# Tuning a minibinder against a bacterial GAF domain

A phenylalanine sits on a helix near the target's C-terminus, with leucines and charged residues as neighbors. It belongs to a GAF domain-containing protein from Pseudomonadota, and a 94-residue helical minibinder was modeled against the surface around it. All structures and outcomes here were computed, so read every effect on binding as a prediction, not a measurement.

Target sequence: MTDTQLSEQDWLERLEALREENLELEQEADVLRQFMDSMVTLIEAIESPTGESEALGLLARVLESAIRAIGARDGSLLIPDEETGELVFVLVQGEATRPNLIGRRLPAGRGIAGWVAENRRGAAVNNVPADERFYAELDVELDYRTSSMLAAPLLGGNRLLGVVEVINKQNGQLFSTGNLTVLTLMCRFAGELLNRAISKAELTQSMKSVGQA

Starting binder: RFRRRLRGMNSKEKKEYAKEKIKLGFKLAKIVVEVFKEEGRKSLRDAFFILSRLFKEQKKTIKEAKEFLDEDEIEEFLEEFFEDLKELIEEEVF

Here is the predicted structure of the unmutated complex.
């Protein structure tokens, strides 16, 4: 006889599995809700007449929102230097001190961010030291350990406006595919909004100022 | 919110603002479809959740825009949007 009735132990295991699944679904819903609230707030801020027109200020809010919504420890935003093809760090945020990173450059096509810029697609990397794209030289120089990373392109119209990185998932967790999707959407929305509101010349000028510091 | 942005605008400027806001809302919705199209079936629930929220906001925008645009103009934006969505979905199927 194959008895399909569950023992008490089988029922306890099934209840635990359902409880874990329910918690996971609730966490996913919370991330999506926070994402949508952040994007509505960003849209309202960009359309405000009260001086939220500076490119770096808007980009700083995008980076802060990405770090918070996804639950990363740190993050950075890089902008392409159209003359050299290099990516320049223009914003650095989070819990860790990473001195002298602003103004640093990734050679064209180098690093996970360089790959993202060239391919115009997001990347999720939960074992960064093992990733062949990783540009480890900056971590060594800054005495910083990048263990996990999400990176996504800021795209507006037909242009790459930048790359957003969020680094090291909080509490020893790994980034999910859903986390990459949220970052990708945030960057696509922000890129479209920035492209409409901010001229290419103003963004390029801000990048040159940071690169010369 | 909509009306606060319209202060100081003439009639032509108000009409153009309403058009651009409708275009933005539909552009953001198309972006969601584009991103989730590449992710496959597992992401459909998340896509519908985000689109539902965007369409709720777009409904408010269209309601406010009716003050400055006639029904034919609004219908044109809707038709263009659904035609664009049809093309995006058909590329995925075939």
């Amino acid at each position: 006889m194959t008895d399909t009735q569950l023992s008490e132990q089988d029922w306890l295991e099934r209840l635990e599995a359902l409880r874990e699944e329910n918690l996971e679904l609730e966490q996913e819903a919370d991330v999506l809700r926070q994402f949508m609230d952040s994007m509505v707030t960003l849209i309202e801020a960009i359309e405000s007449p009260t001086g939220e027109s500076e490119a770096l200020g808007l980009l700083a809010r995008v980076l802060e929102s990405a770090i918070r919504a996804i639950g990363a420890r740190d993050g950075s935003l890089l902008i392409p230097d159209e003359e050299t093809g290099e990516l320049v760090f223009v914003l650095v945020q989070g819990e860790a001190t990473r001195p002298n990173l602003i103004g640093r450059r990734l050679p064209a096509g180098r690093g996970i961010a360089g790959w993202v810029a060239e391919n115009r697609r997001g990347a999720a990397v939960n074992n960064v030291p093992a990733d062949e794209r990783f540009y480890a030289e900056l971590d060594v120089e800054l005495d910083y350990r990048t263990s996990s990373m999400l990176a996504a392109p800021l795209l507006g119209g037909n242009r790459l406006l930048g790359v957003v990185e969020v680094i090291n998932k909080q509490n020893g967790q790994l980034f999910s595919t859903g986390n990459l999707t949220v970052l990708t959407l945030m960057c696509r929305f922000a890129g479209e909004l920035l492209n409409r509101a901010i001229s290419k010349a103003e963004l390029t000028q801000s990048m040159k100022s940071v690169g010369q510091a | 919110r909509f009306r606060r942005r319209l202060r100081g605008m003439n009639s032509k400027e108000k009409k153009e603002y309403a058009k651009e806001k409708i275009k933005l809302g539909f552009k953001l919705a198309k972006i969601v479809v584009e991103v989730f199209k590449e992710e496959g079936r597992k992401s459909l629930r998340d896509a519908f959740f985000i689109l539902s929220r965007l369409f709720k906001e777009q409904k408010k925008t269209i309601k406010e825009a009716k003050e400055f645009l006639d029904e034919d103009e609004i219908e044109e934006f809707l038709e263009e949007f659904f035609e664009d969505l049809k093309e995006l979905i058909e590329e995925e199927v075939f």

The binder's second helix lay along the target's T181 to R196 stretch, while its third faced the target's L32 and M36. A script picked the changes, applying each set to the best design so far. Changed residues always belong to the binder.

## Trial 1: R5->I, E34->F, E39->L

Three charged residues became hydrophobic. On the target, R5 had rested against E47, E34 had formed a salt bridge with R188, and E39 had hydrogen-bonded to T181.

The combination was predicted to be severely damaging, and no reliable binding pose emerged. Taking away polar partners from these target residues was a plausible cause, but no single change could be blamed.

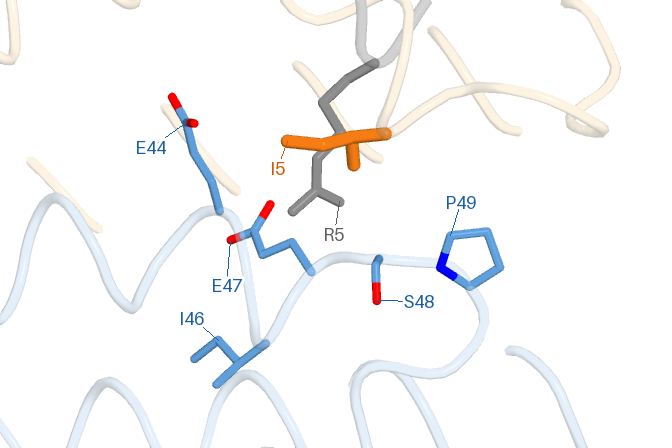
R5->I near target E44, E47 and S48, with the old side chain gray, the new one orange and target residues blue. Throughout, dashed lines are the polar contacts of just the one model drawn; the text follows the consensus of the predictions, so the two can differ.

## Trial 2: V32->L

V32, in the second helix, had packed against the target's F189. Leucine added one carbon.

This variant ranked far worse and could not be placed with confidence. The space beside the ring may have been too tight for a longer side chain, even an equally hydrophobic one.

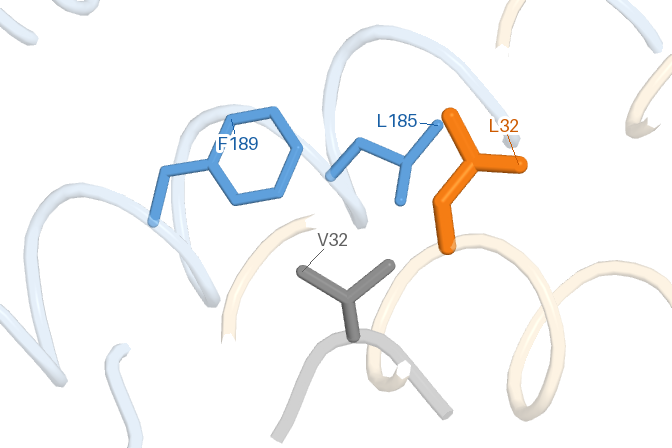
V32->L beside target L185 and F189.

## Trial 3: F36->L

One turn further along, the ring of F36 had covered the target's T181 and L185.

With leucine there, the design was expected to be a weaker binder. L36 only grazed T181 and no longer reached L185. New contacts elsewhere, from binder Y17 to target E47 and binder R45 to target L25, apparently did not make up for the lost packing.

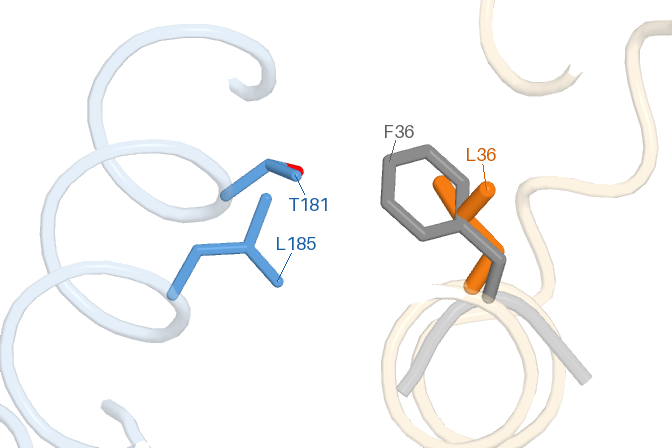
F36->L beside target T181 and L185.

## Trial 4: E34->P

Proline replaced the second-helix glutamate that had paired with the target's R188.

The change was predicted to be deleterious. P34 made no lasting contact, and the binder shifted, with its F49 and I50 leaving target R33 and M36, though its K27 gained a salt bridge to target E192. Proline removes both the charge and a backbone hydrogen bond that helices depend on, so either could have mattered.

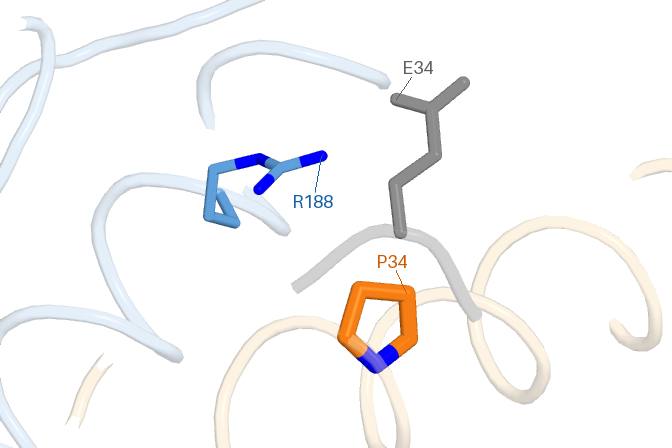
E34->P near target R188.

## Trial 5: L28->M, D46->I

L28 had packed on the target's F189. D46, in the third helix, had touched target L32 while sitting close to the like-charged target E28.

Together the changes were predicted to be neutral, and neither was kept. M28 held on to F189 and reached target L193, while I46 lay against target L25 and E28. Relieving the repulsion might have helped, but binder F49 and I50 lost contact with target L32 and F35, so gains and losses may have canceled.

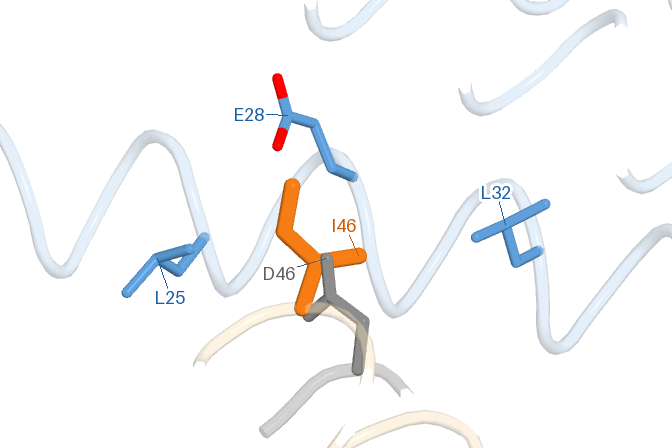
D46->I among target L25, E28 and L32.

## Trial 6: V35->T

V35 had sat against the target's T184 and L185. Threonine kept its shape but swapped a methyl for a hydroxyl.

The result ranked worse. T35 still touched L185 but lost T184, suggesting that this spot preferred a fully nonpolar side chain.

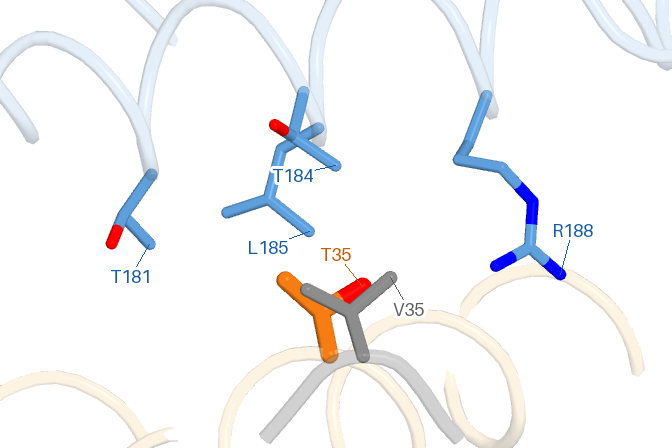
V35->T near target T181, T184, L185 and R188.

## Trial 7: K21->F

K21, early in the second helix, had formed a salt bridge with the target's E47.

Phenylalanine was predicted to be damaging. It found no stable partner, and binder R53 also lost its salt bridge to target D37. The ring seemed to give up a charge pair without buying any packing.

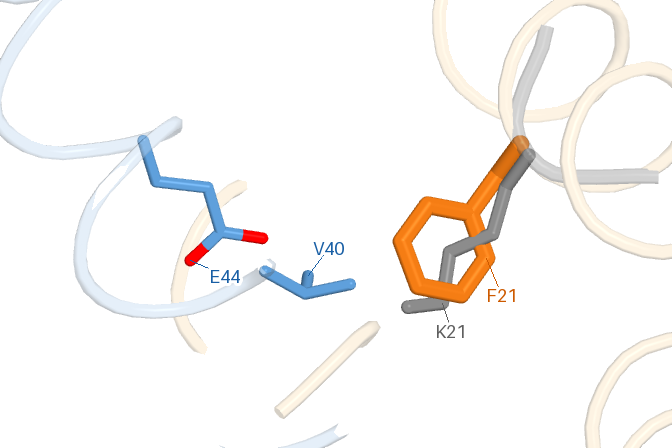
K21->F near target V40 and E44, with the old binder overlaid on the new pose.

## Trial 8: R1->N, L28->A, V32->L

R1, in the terminal loop, had made no consistent target contact, whereas L28 and V32 had both packed on the target's F189.

This design was expected to be a much weaker binder, and it had no dependable pose. V32->L had done the same alone, so the effects of the other two changes could not be read from it.

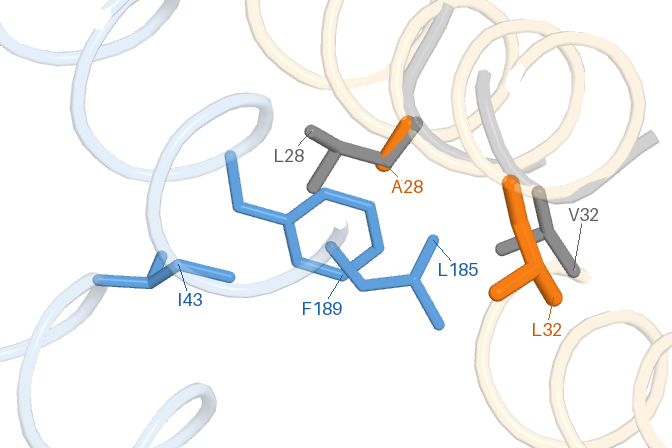
L28->A and V32->L near target I43, L185 and F189, with the variant overlaid on the earlier pose.

## Trial 9: L28->V

Here the leucine against the target's F189 was shortened to valine, with nothing else altered.

The prediction was strongly deleterious, again without a credible pose. Since methionine had been tolerated in trial 5, position 28 probably needed enough length to reach the ring. Valine also suits helices less well than either residue.

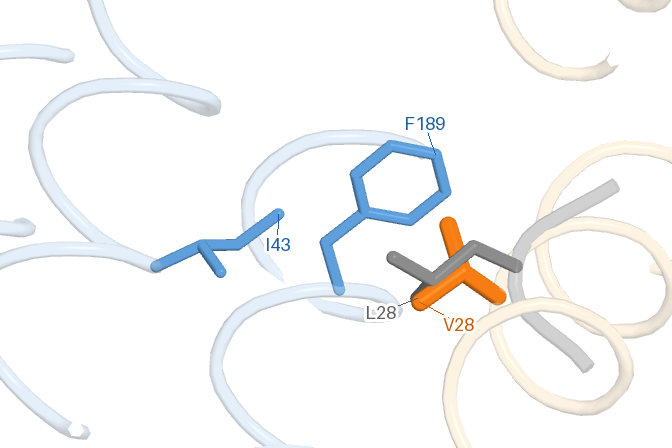
L28->V near target I43 and F189, with the variant overlaid on the earlier pose.

## Trial 10: E34->Q, E39->D

One change removed the charge that had paired with target R188. The other shortened the side chain that had packed on and hydrogen-bonded to target T181.

The pair ranked worse. Q34 merely brushed R188, and D39 kept the hydrogen bond without the packing. The salt bridge from binder K21 to target E47 also disappeared. The result fit a need for negative charge at 34, though it did not isolate it.

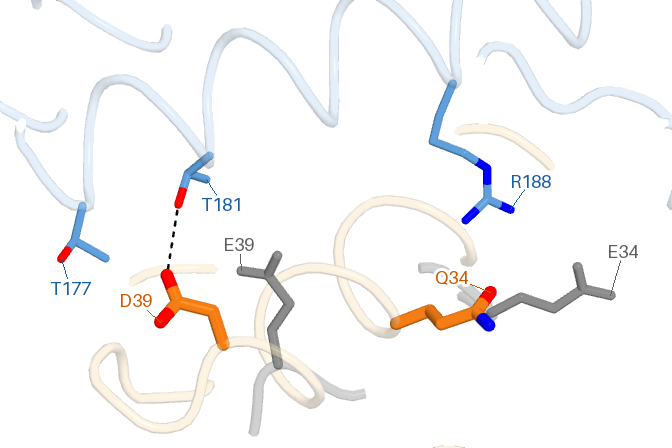
E34->Q and E39->D near target T177, T181 and R188.

## Trial 11: R1->H, R5->E

R1 had lacked a regular partner, and R5, in the first helix, had leaned on the target's E47.

These changes were predicted to be damaging. H1 made marginal contact with target E44, and E5 hydrogen-bonded to target S48. Losing two positive charges and adding a negative one near the target's glutamates may have outweighed that bond.

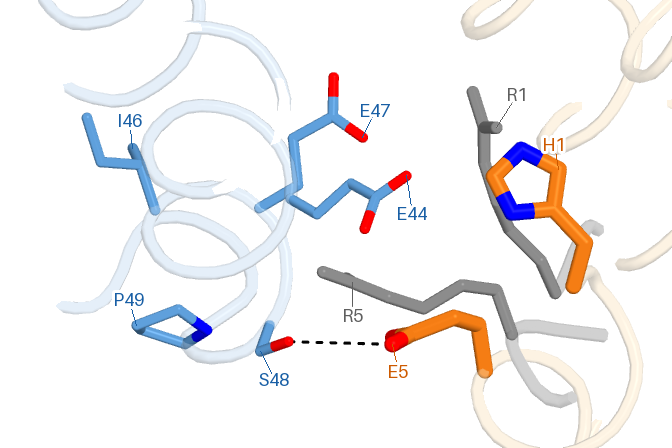
R1->H and R5->E near target E44, E47 and S48.

## Trial 12: K27->A

K27, in the second helix, had packed against the target's E192.

Alanine was predicted to be beneficial, and this became the best design so far. A27 still touched E192, while binder L24 and F49 lost contact with target R196 and R33. The contacts did not explain the gain, although alanine's strong preference for helices may have contributed.

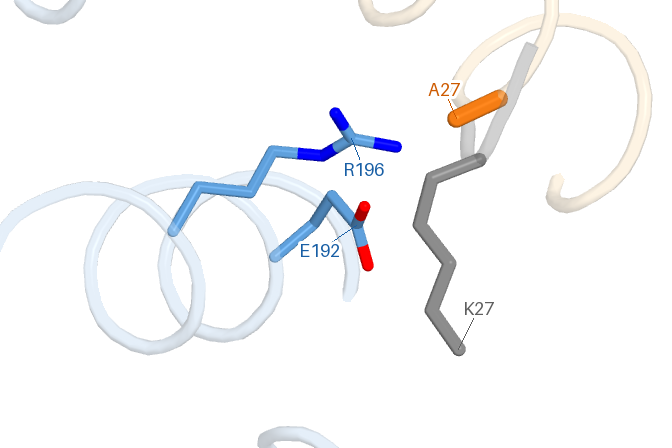
K27->A near target E192 and R196.

## Trial 13: R45->Y

In the design now carrying A27, R45 of the third helix had formed a salt bridge with the target's E21.

Tyrosine was predicted to be tolerated, but with no real advantage it was not kept. The binder moved, leaving Y45 in faint contact with target L25 and binder D46 near the like-charged target E21. That salt bridge appeared to be dispensable.

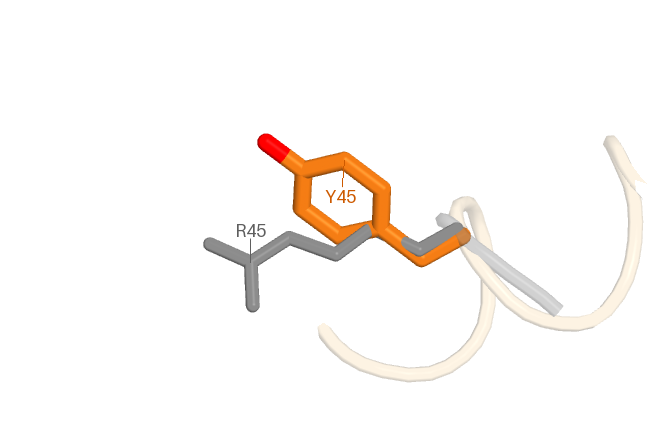
R45->Y, with the old binder overlaid on the new pose and no target residue close enough to show.

## Trial 14: V35->R, R45->Y, R53->W

On the target, V35 had packed against T184 and L185, R45 had paired with E21, and R53 had rested on M36.

The variant ranked far worse, with no trustworthy pose. R45->Y had been neutral alone, which pointed toward the other two. An arginine at 35 would bring bulk and charge to a nonpolar contact near target R188, but the tryptophan could also have been responsible.

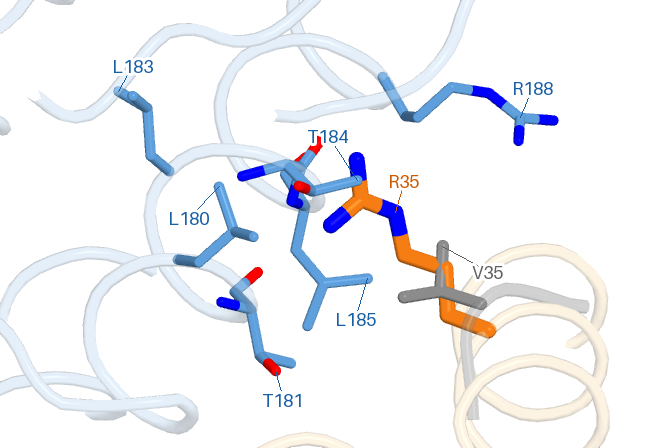
V35->R near target T184, L185 and R188, with the variant overlaid on the earlier pose.

## Trial 15: E39->Q, R53->N

E39 had packed on and hydrogen-bonded to target T181, and R53 had lain against target M36. Both became uncharged amides.

This was predicted to be advantageous, and both changes joined A27 in the best design so far. Q39 hydrogen-bonded to target T181 and T184 and packed on L180, while N53 hardly touched target A29. The pose shifted, and binder R41 gained a salt bridge to target E28. An amide can both donate and accept hydrogen bonds, which plausibly suited the threonines, but the credit could not be divided.

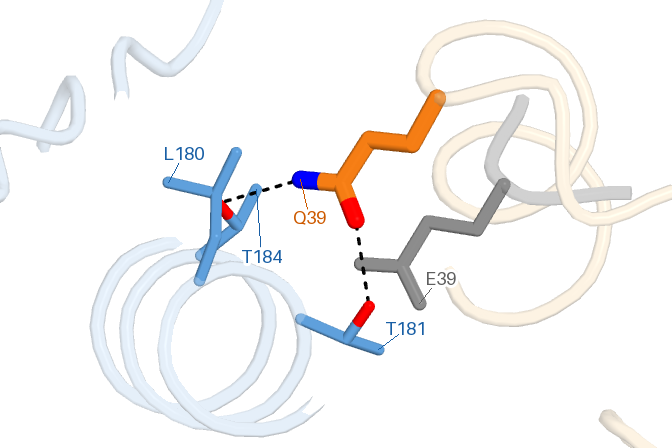
E39->Q beside target L180, T181 and T184.

## Trial 16: V35->R, F49->L, N53->R

V35 had still been packed on target T184 and L185. In the shifted pose, F49 had covered target N22, L25 and E26, and N53 had just skimmed target A29.

The set was predicted to be highly deleterious, and no convincing pose was found. V35->R, shared with trial 14, was the natural suspect, though it was never tried alone and the other changes might have added to the damage.

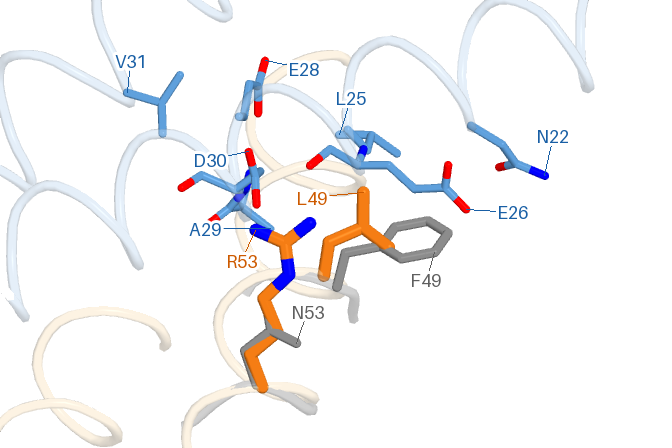
F49->L and N53->R near target N22, L25, E26 and A29, with the variant overlaid on the earlier pose.

## Trial 17: K23->Q, D46->I, I50->V

K23 and D46 had been in only light contact with target R196 and L25, respectively. I50 had packed on target A29 and L32.

The new design was expected to be a stronger binder, and all three changes were kept. Q23 stayed peripheral, but the pose shifted again. I46 now packed on target L32, G178, T181 and V182, and V50 on target M36, L185 and F189. The third helix thus bridged both target helices with nonpolar side chains, a likely source of the gain. D46->I had brought no net benefit in trial 5, so its value may have depended on the surrounding sequence.

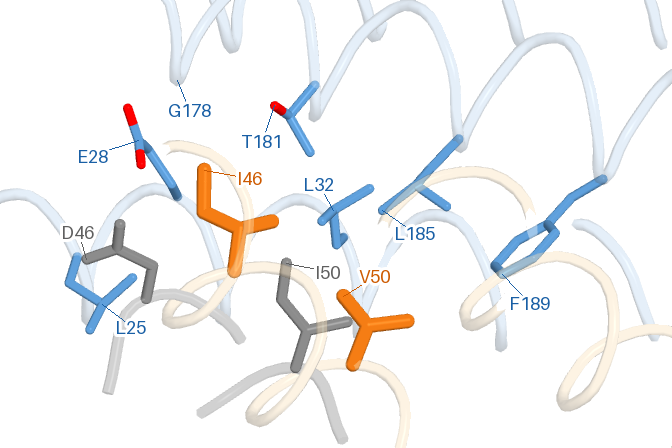
D46->I and I50->V among target L32, G178, T181, L185 and F189.

## The resulting design

The best design overall came from trial 17 and carried K23->Q, K27->A, E39->Q, D46->I, I50->V and R53->N. It ranked far better than the start, with a confidently predicted interface.

Final binder: RFRRRLRGMNSKEKKEYAKEKIQLGFALAKIVVEVFKEQGRKSLRIAFFVLSNLFKEQKKTIKEAKEFLDEDEIEEFLEEFFEDLKELIEEEVF

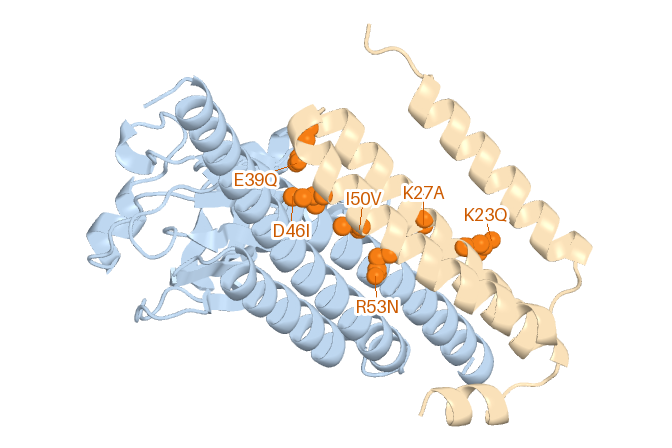
The final complex, with the target pale blue, the binder pale orange and side chains that differ from the start as orange spheres.

## What this target wants

The predictions favored a closely fitted hydrophobic core over the target's F189 and L185. On the binder, that meant a long nonpolar residue at 28 (leucine, or perhaps methionine), valine at 32 and 35, and phenylalanine at 36, with I31 also covering F189. In the best design, I46 and V50 extended this core to the target's L32 and M36, although their separate contributions remained unknown.

Around the core, the models favored matched polar groups: glutamate at 34 for the target's R188, glutamine at 39 for its T181 and T184, and probably arginine at 5 for its E47. Alanine was preferred to lysine at 27, and position 45 could give up its charge.

The predictions argued against lengthening 32, shortening 28 or 36, making 35 polar, putting proline at 34, or trading charged residues at the rim for hydrophobic ones that have nothing to pack against.